Designing a minibinder for a BPSL0761 family protein

A tyrosine on a loop, between a histidine and a proline, is the landmark of this otherwise mostly helical site. The target is a BPSL0761 family protein from Pseudomonadaceae, possibly one domain of it, and the binder is an 86-residue minibinder that meets it with two helices. Every structure and every effect on binding described here is computed by a predictive model, not measured.

Target sequence: MTMPHERTRAVLQTREFLVELSKNRALPEEVWKGAKHLLRHYPSTSDMEIAGAIEENSDHFSASFGPILASPEFEPEK

Starting binder: SLLILDDLIKWMRDTFRFLRKVKRYLKRAVAKAAAEAEEEEAEEEEPEEEGSTSEARILLRMLRRVLRDEERLLAYLIILIRRLRR

The two are predicted to dock like this:
């Protein structure tokens, strides 16, 4: 399995963490309610499959070590 | 089909911003608990709630990993969609 399954795993792991936050009522209301809100907007299984297929069509670039990590967090240049 | 990538990027940005707020809260909670433990160690009987301090540290560790993985994925998706859109 190539990069699509790894990226799918990352999104699913984030979902599971949000589920844990949404169940933890010892956290501030803003936190567990915020987690619940994001879970309602979780990407569908079909969205994940389409994203994986798009990635696979470009997998030779993504399989290389390289500038993928050079992308900025919010703005490429300051 | 590229609209799916845009929706995923938007969801990940919203999630990333939210999780950064949670990280900030957890860091404060861990720091507060550490300061209180130092004072109570000086003259304290067993505290009843060491578990809540440990939970915050565990959540913070998990959260840091989640944020790093999500940031890397988000950066990759932005590059990918830009190449496909041109």
């Amino acid at each position: 399995m190539t990069m699509p399954h790894e990226r799918t795993r990352a999104v699913l792991q984030t979902r599971e963490f949000l589920v844990e936050l949404s169940k933890n009522r010892a956290l501030p209301e803003e936190v567990w309610k915020g987690a619940k809100h994001l879970l309602r907007h979780y990407p569908s299984t079909s969205d994940m499959e389409i994203a994986g297929a798009i990635e696979e069509n470009s997998d030779h670039f993504s399989a290389s070590f390289g500038p993928i990590l050079a992308s900025p967090e919010f703005e490429p240049e300051k | 089909s590229l609209l799916i990538l845009d929706d995923l990027i938007k969801w990940m940005r919203d999630t990333f911003r939210f999780l950064r707020k949670v990280k900030r809260y957890l860091k404060r909670a861990v720091a507060k608990a550490a300061a209180e433990a130092e004072e109570e160690e000086a003259e304290e009987e067993e505290p009843e709630e060491e578990g809540s301090t440990s939970e915050a540290r565990i959540l913070l560790r998990m959260l840091r990993r989640v944020l790093r993985d999500e940031e890397r994925l988000l950066a990759y998706l932005i590059i990918l969609i830009r190449r496909l859109r041109r």

Each design changes the binder and is compared with the baseline, the best design so far.

1. What does W11I/M12Q do to the first helix? The binder's Trp11 packs against the target's Leu18, His41, Tyr42 and Pro43 and hydrogen-bonds to the backbone of Leu38 and His41, while its Met12 has no steady contact. Predicted affinity increases, and this becomes the baseline. The binder shifts: Ile11 still covers the target's His41 to Pro43, and Gln12 and the binder's Glu70 both hydrogen-bond to Tyr42. A smaller side chain may let polar partners reach the tyrosine, though neither change is tested alone.

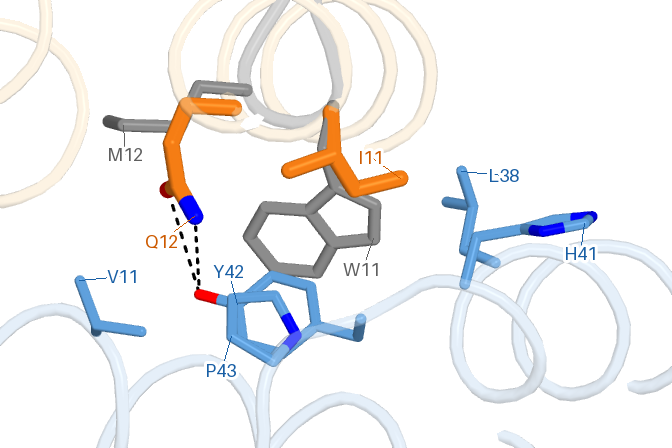
W11I/M12Q near the target's His41, Tyr42 and Pro43, with the old binder laid onto the new pose, old side chains gray, new ones orange and target residues blue. These views use one predicted model apiece and draw its polar contacts as dashes; the text counts only contacts that most of the models share.

2. How does L8K/F18K/L84I fare? The binder's Leu8 grazes the target's Pro43 and Leu69, Phe18 nestles among its Leu18, Val31, Gly34, Ala35 and Leu38, and Leu84 rests on its Phe61. Predicted affinity decreases sharply, and no reliable pose emerges. Putting a charged lysine into that hydrophobic pocket is the likeliest cause.

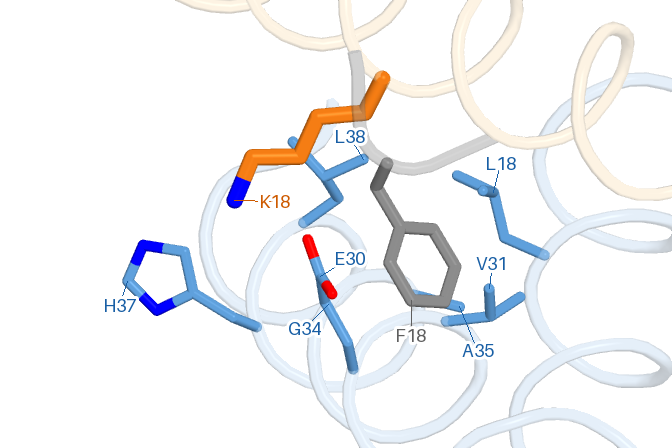
F18K amid the target's Leu18, Val31, Gly34, Ala35 and Leu38.

3. And E55Q/L63Y/L73R, on the second helix? The binder's Glu55 hydrogen-bonds to the target's Asn24, Leu63 lies against its Phe17, and Leu73 against its Arg7. Here predicted affinity decreases. Gln55 hardly reaches Asn24 and Tyr63 stays on Phe17. Arg73 packs on the target's Ala10, Val11 and Met48 and bonds to Thr14 and Tyr42, while the binder's Ile11 and Gln12 lose Tyr42. The arginine may be displacing better partners.

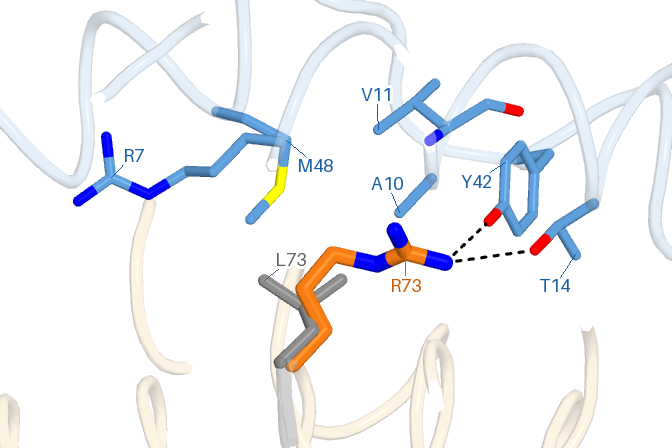
L73R near the target's Ala10, Val11, Thr14, Tyr42 and Met48, with the old binder laid onto the new pose.

4. What comes of I4F/I79R? The binder's Ile4 only brushes the target's Ile54, and Ile79 has no steady partner. An increase in predicted affinity makes this the baseline. Phe4 lies against the target's Ala51 and Leu69, Arg79 makes no lasting contact, and the binder's Glu70 loses its bond to Tyr42. The ring probably covers nonpolar surface that isoleucine could not reach, although Arg79 may contribute indirectly.

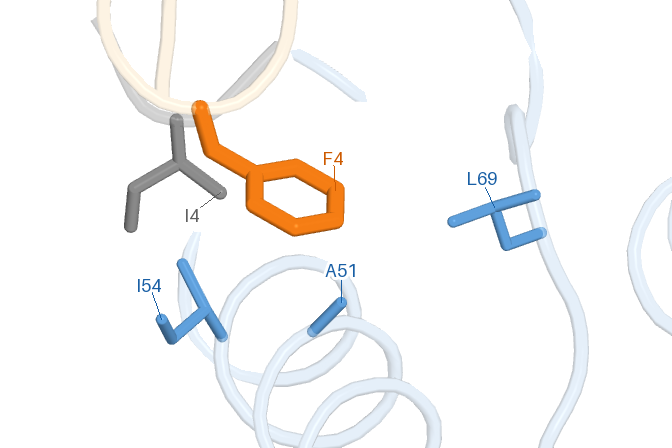
I4F beside the target's Ala51, Ile54 and Leu69.

5. Does L8K/L59M/D69L make a difference? The binder's Leu8 skims the target's Val11 and Pro43, Leu59 packs on its Leu27, and Asp69 skims its Ala10 and Gln13. Predicted affinity is essentially unchanged, so the baseline stays. Lys8 finds the target's Met48, Met59 keeps Leu27, and the new leucine lies along Arg9, Ala10 and Gln13. Lysine can evidently be accommodated at position 8, which strengthens the suspicion of F18K in design 2.

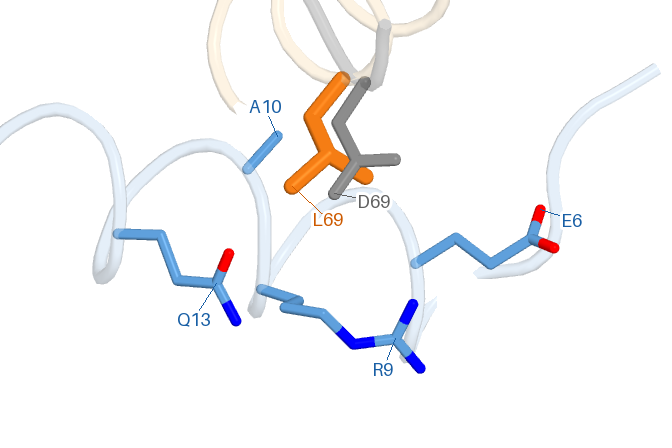
D69L beside the target's Arg9, Ala10 and Gln13.

6. What about L8F/E70Q? The binder's Leu8 is only loosely against the target's Val11 and Pro43, while Glu70 packs on and hydrogen-bonds to its Thr14. Predicted affinity holds level. Phe8 makes firmer contact with both partners, but the binder's Phe4 loses the target's Ala51 and Leu69, perhaps cancelling any gain. Gln70 keeps the bond to Thr14, which apparently needs no charge.

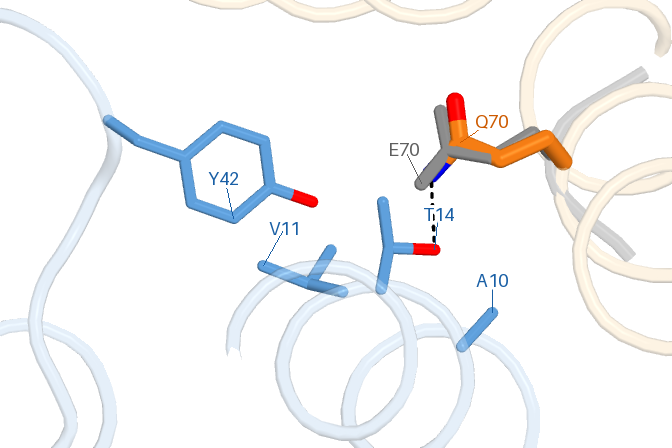
E70Q near the target's Thr14 and Tyr42.

7. What happens with the larger rings of T15F/Y25W? The binder's Thr15 sits against the target's Leu18 and Tyr42, and Tyr25 against its Pro28. The result is a steep decrease in predicted affinity, with no trustworthy pose. Phenylalanine may be too large for the space threonine occupies, but the tryptophan cannot be ruled out.

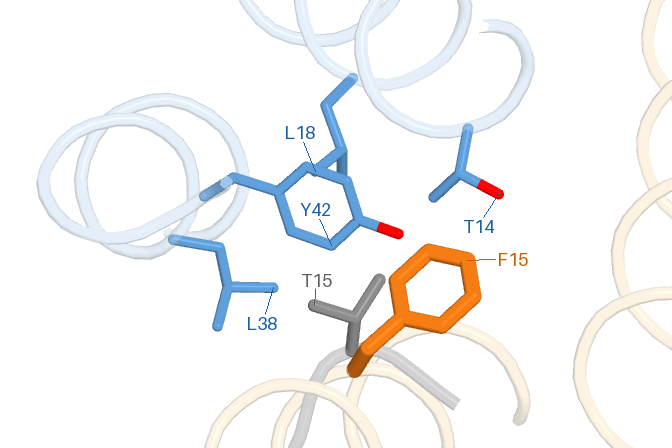
T15F among the target's Thr14, Leu18, Leu38 and Tyr42.

8. Where does F18V/L19D lead? The binder's Phe18 fills the pocket between the target's Leu18, Val31 and Leu38, and Leu19 touches its Phe17. Predicted affinity decreases greatly, and the binder cannot be placed with confidence. Valine would leave the pocket underfilled, and aspartate would put a charge against an aromatic face. Either could be responsible.

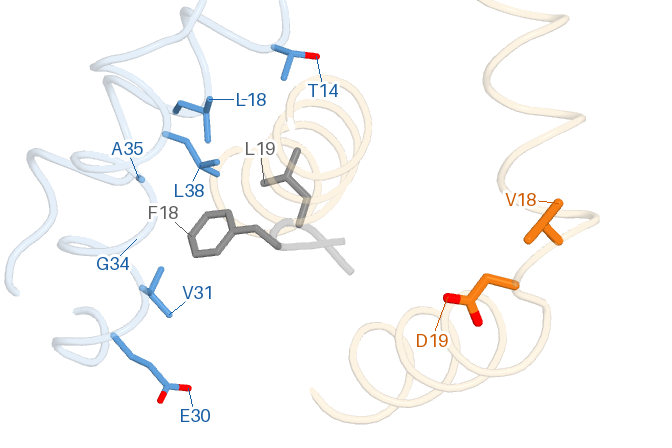
F18V/L19D with the target's Leu18, Val31, Gly34, Ala35 and Leu38, the variant laid onto the earlier design's pose.

9. How much does Y25F/E70Q matter? The binder's Tyr25 rests on the target's Pro28, and Glu70 bonds to its Thr14. There is no appreciable change in predicted affinity. Both contacts survive, and the binder's Arg72 gains a salt bridge to the target's Glu6. The tyrosine hydroxyl seems dispensable, as does the glutamate's charge.

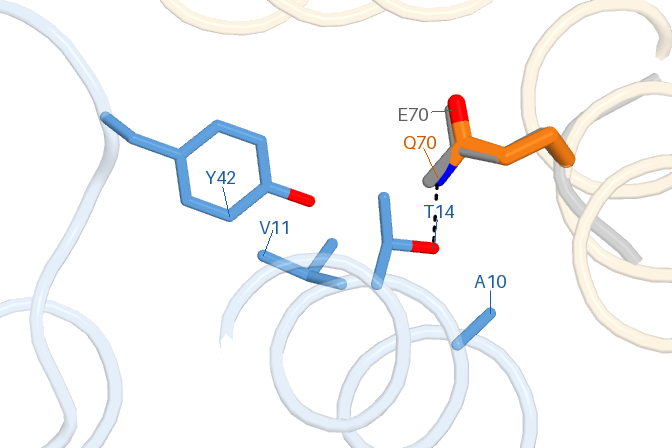
E70Q with the target's Ala10, Val11, Thr14 and Tyr42.

10. What follows from M62F/L84I? The binder's Met62 contacts the target's Phe17, and Leu84 its Phe61 and Phe65. Predicted affinity stays about where it was. Phe62 also packs on Phe17, and Ile84 retains only Phe65. Both swaps preserve hydrophobic character, which may be all these positions need.

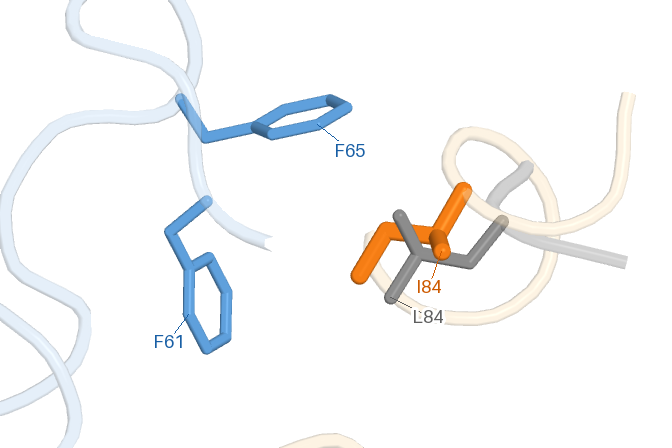
L84I beside the target's Phe61 and Phe65.

11. How does the interface respond to L63H/E70D/R72N? The binder's Leu63 packs on the target's Phe17, Glu70 bonds to its Thr14, and Arg72 touches its Thr2. A decrease in predicted affinity follows. His63 and Asp70 keep their partners, but Asn72 has none, and the binder's Thr15 leaves Tyr42. Shorter reach at 72 or a more polar neighbor for Phe17 could explain the loss.

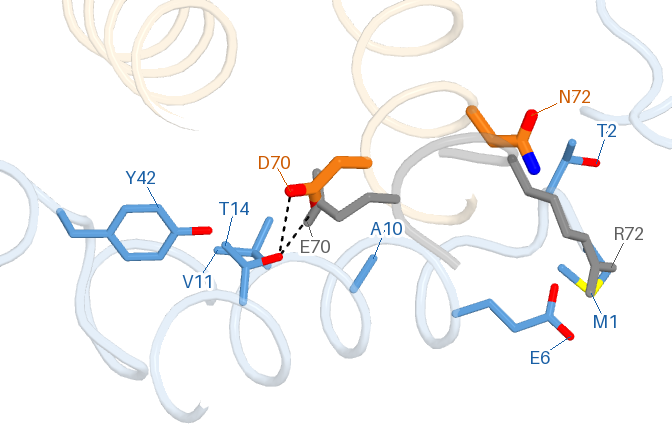
E70D/R72N near the target's Thr2, Glu6, Thr14 and Tyr42.

12. What if bulk is redistributed by F4W/T15L/F18V? The binder's Phe4 touches the target's Ala51 and Leu69, Thr15 its Leu18 and Tyr42, and Phe18 its hydrophobic pocket. Predicted affinity decreases by a wide margin. Trp4 keeps both partners and Leu15 adds the target's Thr14, but Val18 reaches only Gly34 and Leu38. The half-empty pocket is the leading suspect, in keeping with designs 2 and 8.

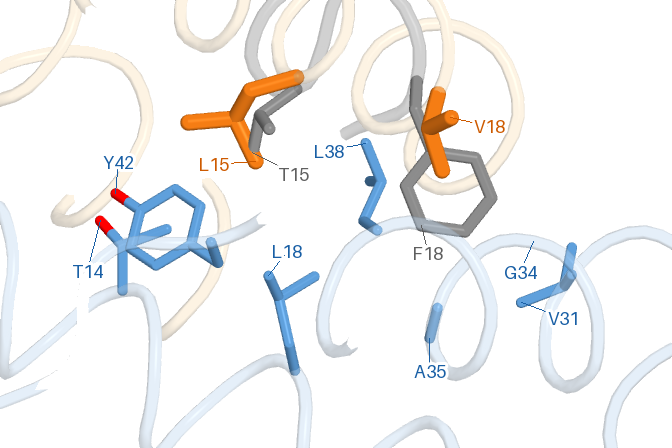
F18V/T15L among the target's Thr14, Leu18, Gly34, Leu38 and Tyr42.

13. What is the effect of Q12R/V22I? The binder's Gln12 packs on and bonds to the target's Tyr42, and Val22 touches its Leu21 and Val31. The decrease in predicted affinity is large. Arg12 keeps the hydrogen bond but packs on the target's Val11, Ile22 retains only Val31, and the binder's Thr15 loses Leu18. The larger side chains may loosen the helix's fit, though such modest differences do not explain so large a loss.

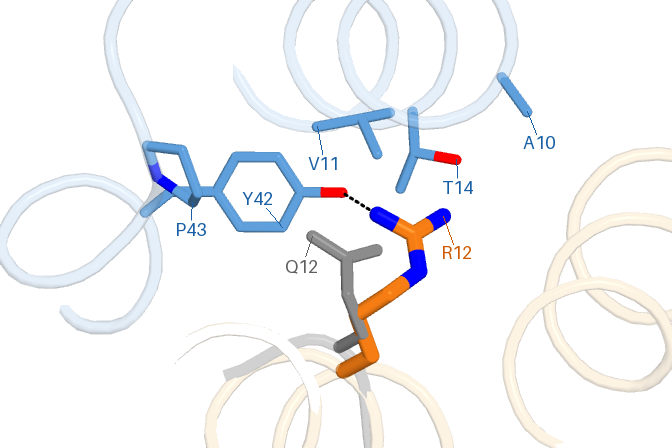
Q12R near the target's Val11, Tyr42 and Pro43.

14. Where does I11F/L59F/L84I leave the binder? Its Ile11 lies on the target's His41 and Tyr42, Leu59 on the target's Leu27, and Leu84 on Phe61 and Phe65. Predicted affinity decreases. Phe11 trades Tyr42 for Pro43, Phe59 trades Leu27 for Phe17, and Ile84 keeps only Phe61. Since L84I was tolerated in design 10, the two new rings are the likelier causes.

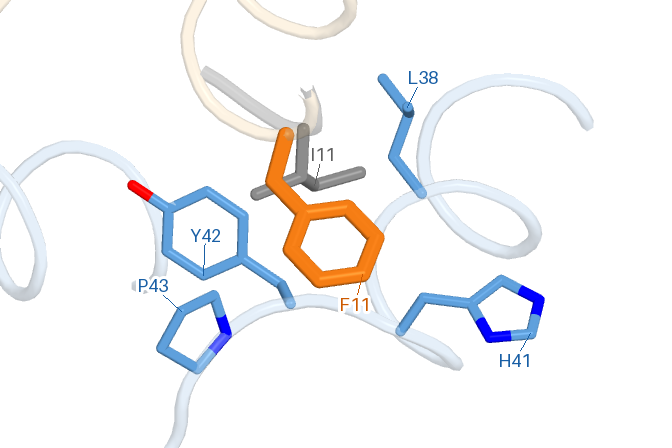
I11F beside the target's His41, Tyr42 and Pro43.

15. What does F16I/A33E/P47A do? None of these binder residues, on the first helix and in a loop, steadily touches the target. Predicted affinity increases, giving a new baseline. The replacements make no steady contact either, but the pose shifts: the binder's Phe4 moves onto the target's Asp47, Ile50 and Ile54, and Gln12 gives up its bond to Tyr42. The effect is presumably indirect, and the contacts do not identify which change produces it.

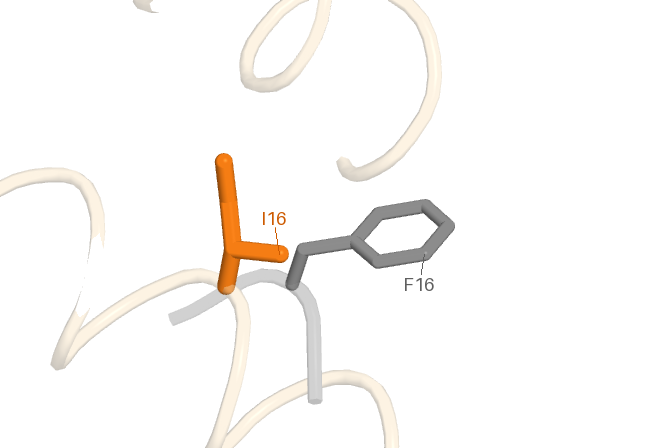
F16I, with no target residue close enough to be drawn.

16. How about L8W/L63F? The binder's Leu8 now packs on the target's Pro43, Asp47 and Met48, and Leu63 on its Phe17. Predicted affinity decreases steeply. Trp8 keeps Pro43 and Met48, and Phe63 adds the target's Leu21, but the binder's Phe4 loses Ile50 and Ile54, and Leu5 loses Ala51. Tryptophan may lever the start of the helix away, although both earlier replacements of Leu63 also accompanied losses.

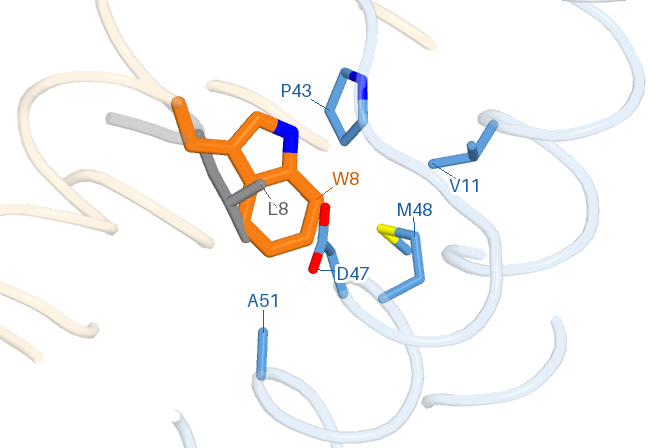
L8W near the target's Pro43, Asp47, Met48 and Ala51.

17. What does L8V/Y25R bring? The binder's Leu8 contacts the target's Pro43, Asp47 and Met48, and Tyr25 its Pro28. Predicted affinity is much the same. Val8 only grazes Pro43 and Met48, while Arg25 exchanges the proline contact for a salt bridge to the target's Glu30. Either both positions are forgiving or the salt bridge offsets the lost packing.

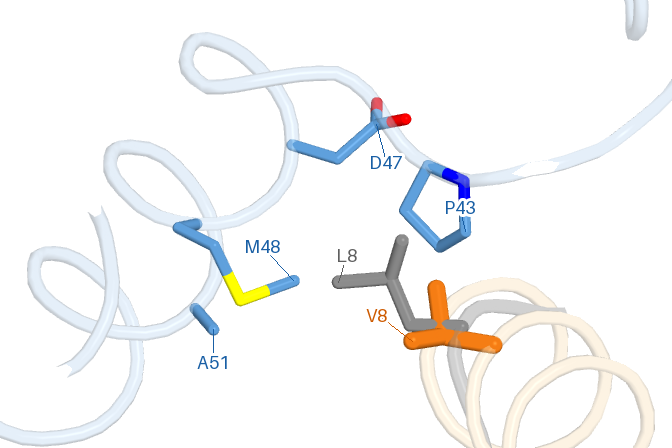
L8V near the target's Pro43, Asp47 and Met48.

18. What becomes of F4K/L8M/L59F? The binder's Phe4 covers the target's Asp47, Ile50 and Ile54, Leu8 its Pro43, Asp47 and Met48, and Leu59 its Leu27. This time predicted affinity decreases. The pose shifts, with Lys4 finding no steady partner, Met8 on the target's Met48 and Ala51, and Phe59 on Phe17 and Leu21. Uncovering the two isoleucines is plausibly costly, and L59F again pulls away from Leu27.

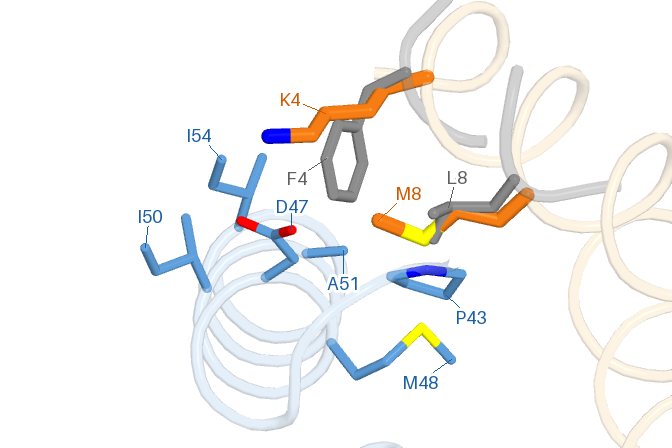
L8M/F4K near the target's Asp47, Met48, Ile50, Ala51 and Ile54.

19. How does F4M/Q12M compare? The binder's Phe4 spans the target's Asp47, Ile50 and Ile54, while Gln12 only brushes its Tyr42 and Pro43. The pair decreases predicted affinity. Met12 packs on both loop residues, but Met4 misses Ile54. A flexible chain may cover this patch less well than a ring, though the return of methionine at 12 could also matter.

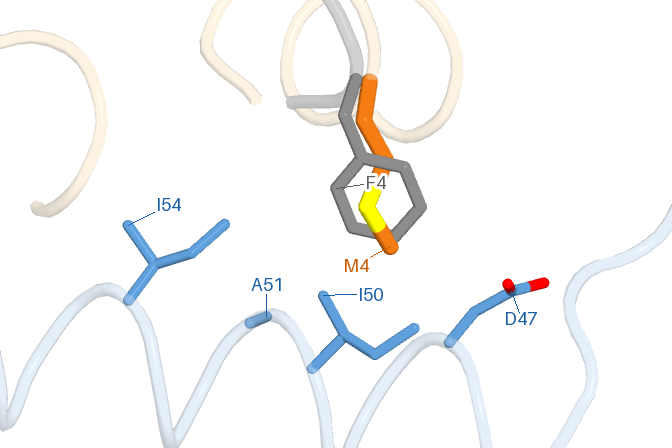
F4M beside the target's Asp47, Ile50, Ala51 and Ile54.

The best design overall is design 15, which carries I4F/W11I/M12Q/F16I/A33E/P47A/I79R. Its predicted affinity is far above that of the starting binder, and its interface is modelled with confidence.

Final binder: SLLFLDDLIKIQRDTIRFLRKVKRYLKRAVAKEAAEAEEEEAEEEEAEEEGSTSEARILLRMLRRVLRDEERLLAYLIRLIRRLRR

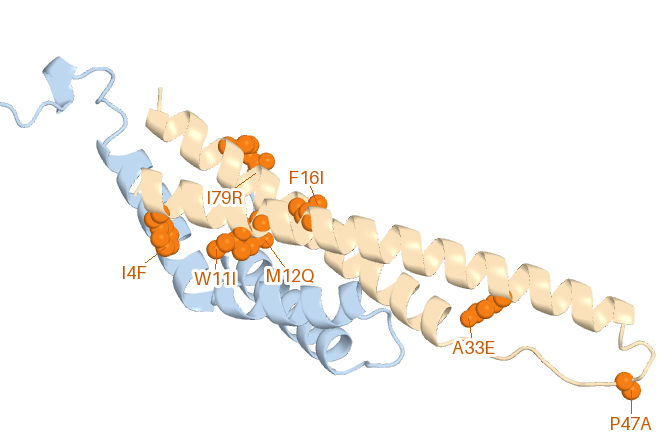
The whole final complex, with the target pale blue, the binder pale orange and side chains that differ from the start shown as orange spheres.

So what does this target want? With the caution that changes were always tested in groups, the predictions favor two hydrophobic anchors on the binder's first helix. Phe18 fills the pocket formed by the target's Leu18, Leu21, Val31, Gly34, Ala35 and Leu38, and Phe4 covers its Ile50 and Ile54. Between them, the predictions favor the modestly sized Ile11, Gln12 and Thr15 beside the target's Tyr42 loop.

On the binder's second helix, they favor nonpolar residues at 62, 63 and 66 around the target's Phe17, leucine or methionine at 59 for its Leu27, and glutamate or glutamine at 70 to bond with its Thr14. The best design adds polar links from the binder's Glu55, Asp69, Arg72, Tyr76 and Arg83 to the target's Asn24, Gln13, Glu6, Arg7 and Asp59, respectively. Binder positions 8 and 25 accept varied side chains, though tryptophan at either accompanies a large predicted loss.

The predictions argue against a small or charged residue at binder position 18, lysine or methionine at 4, extra bulk at 11 or 15, arginine at 12 or 73, and rings at 59 or 63.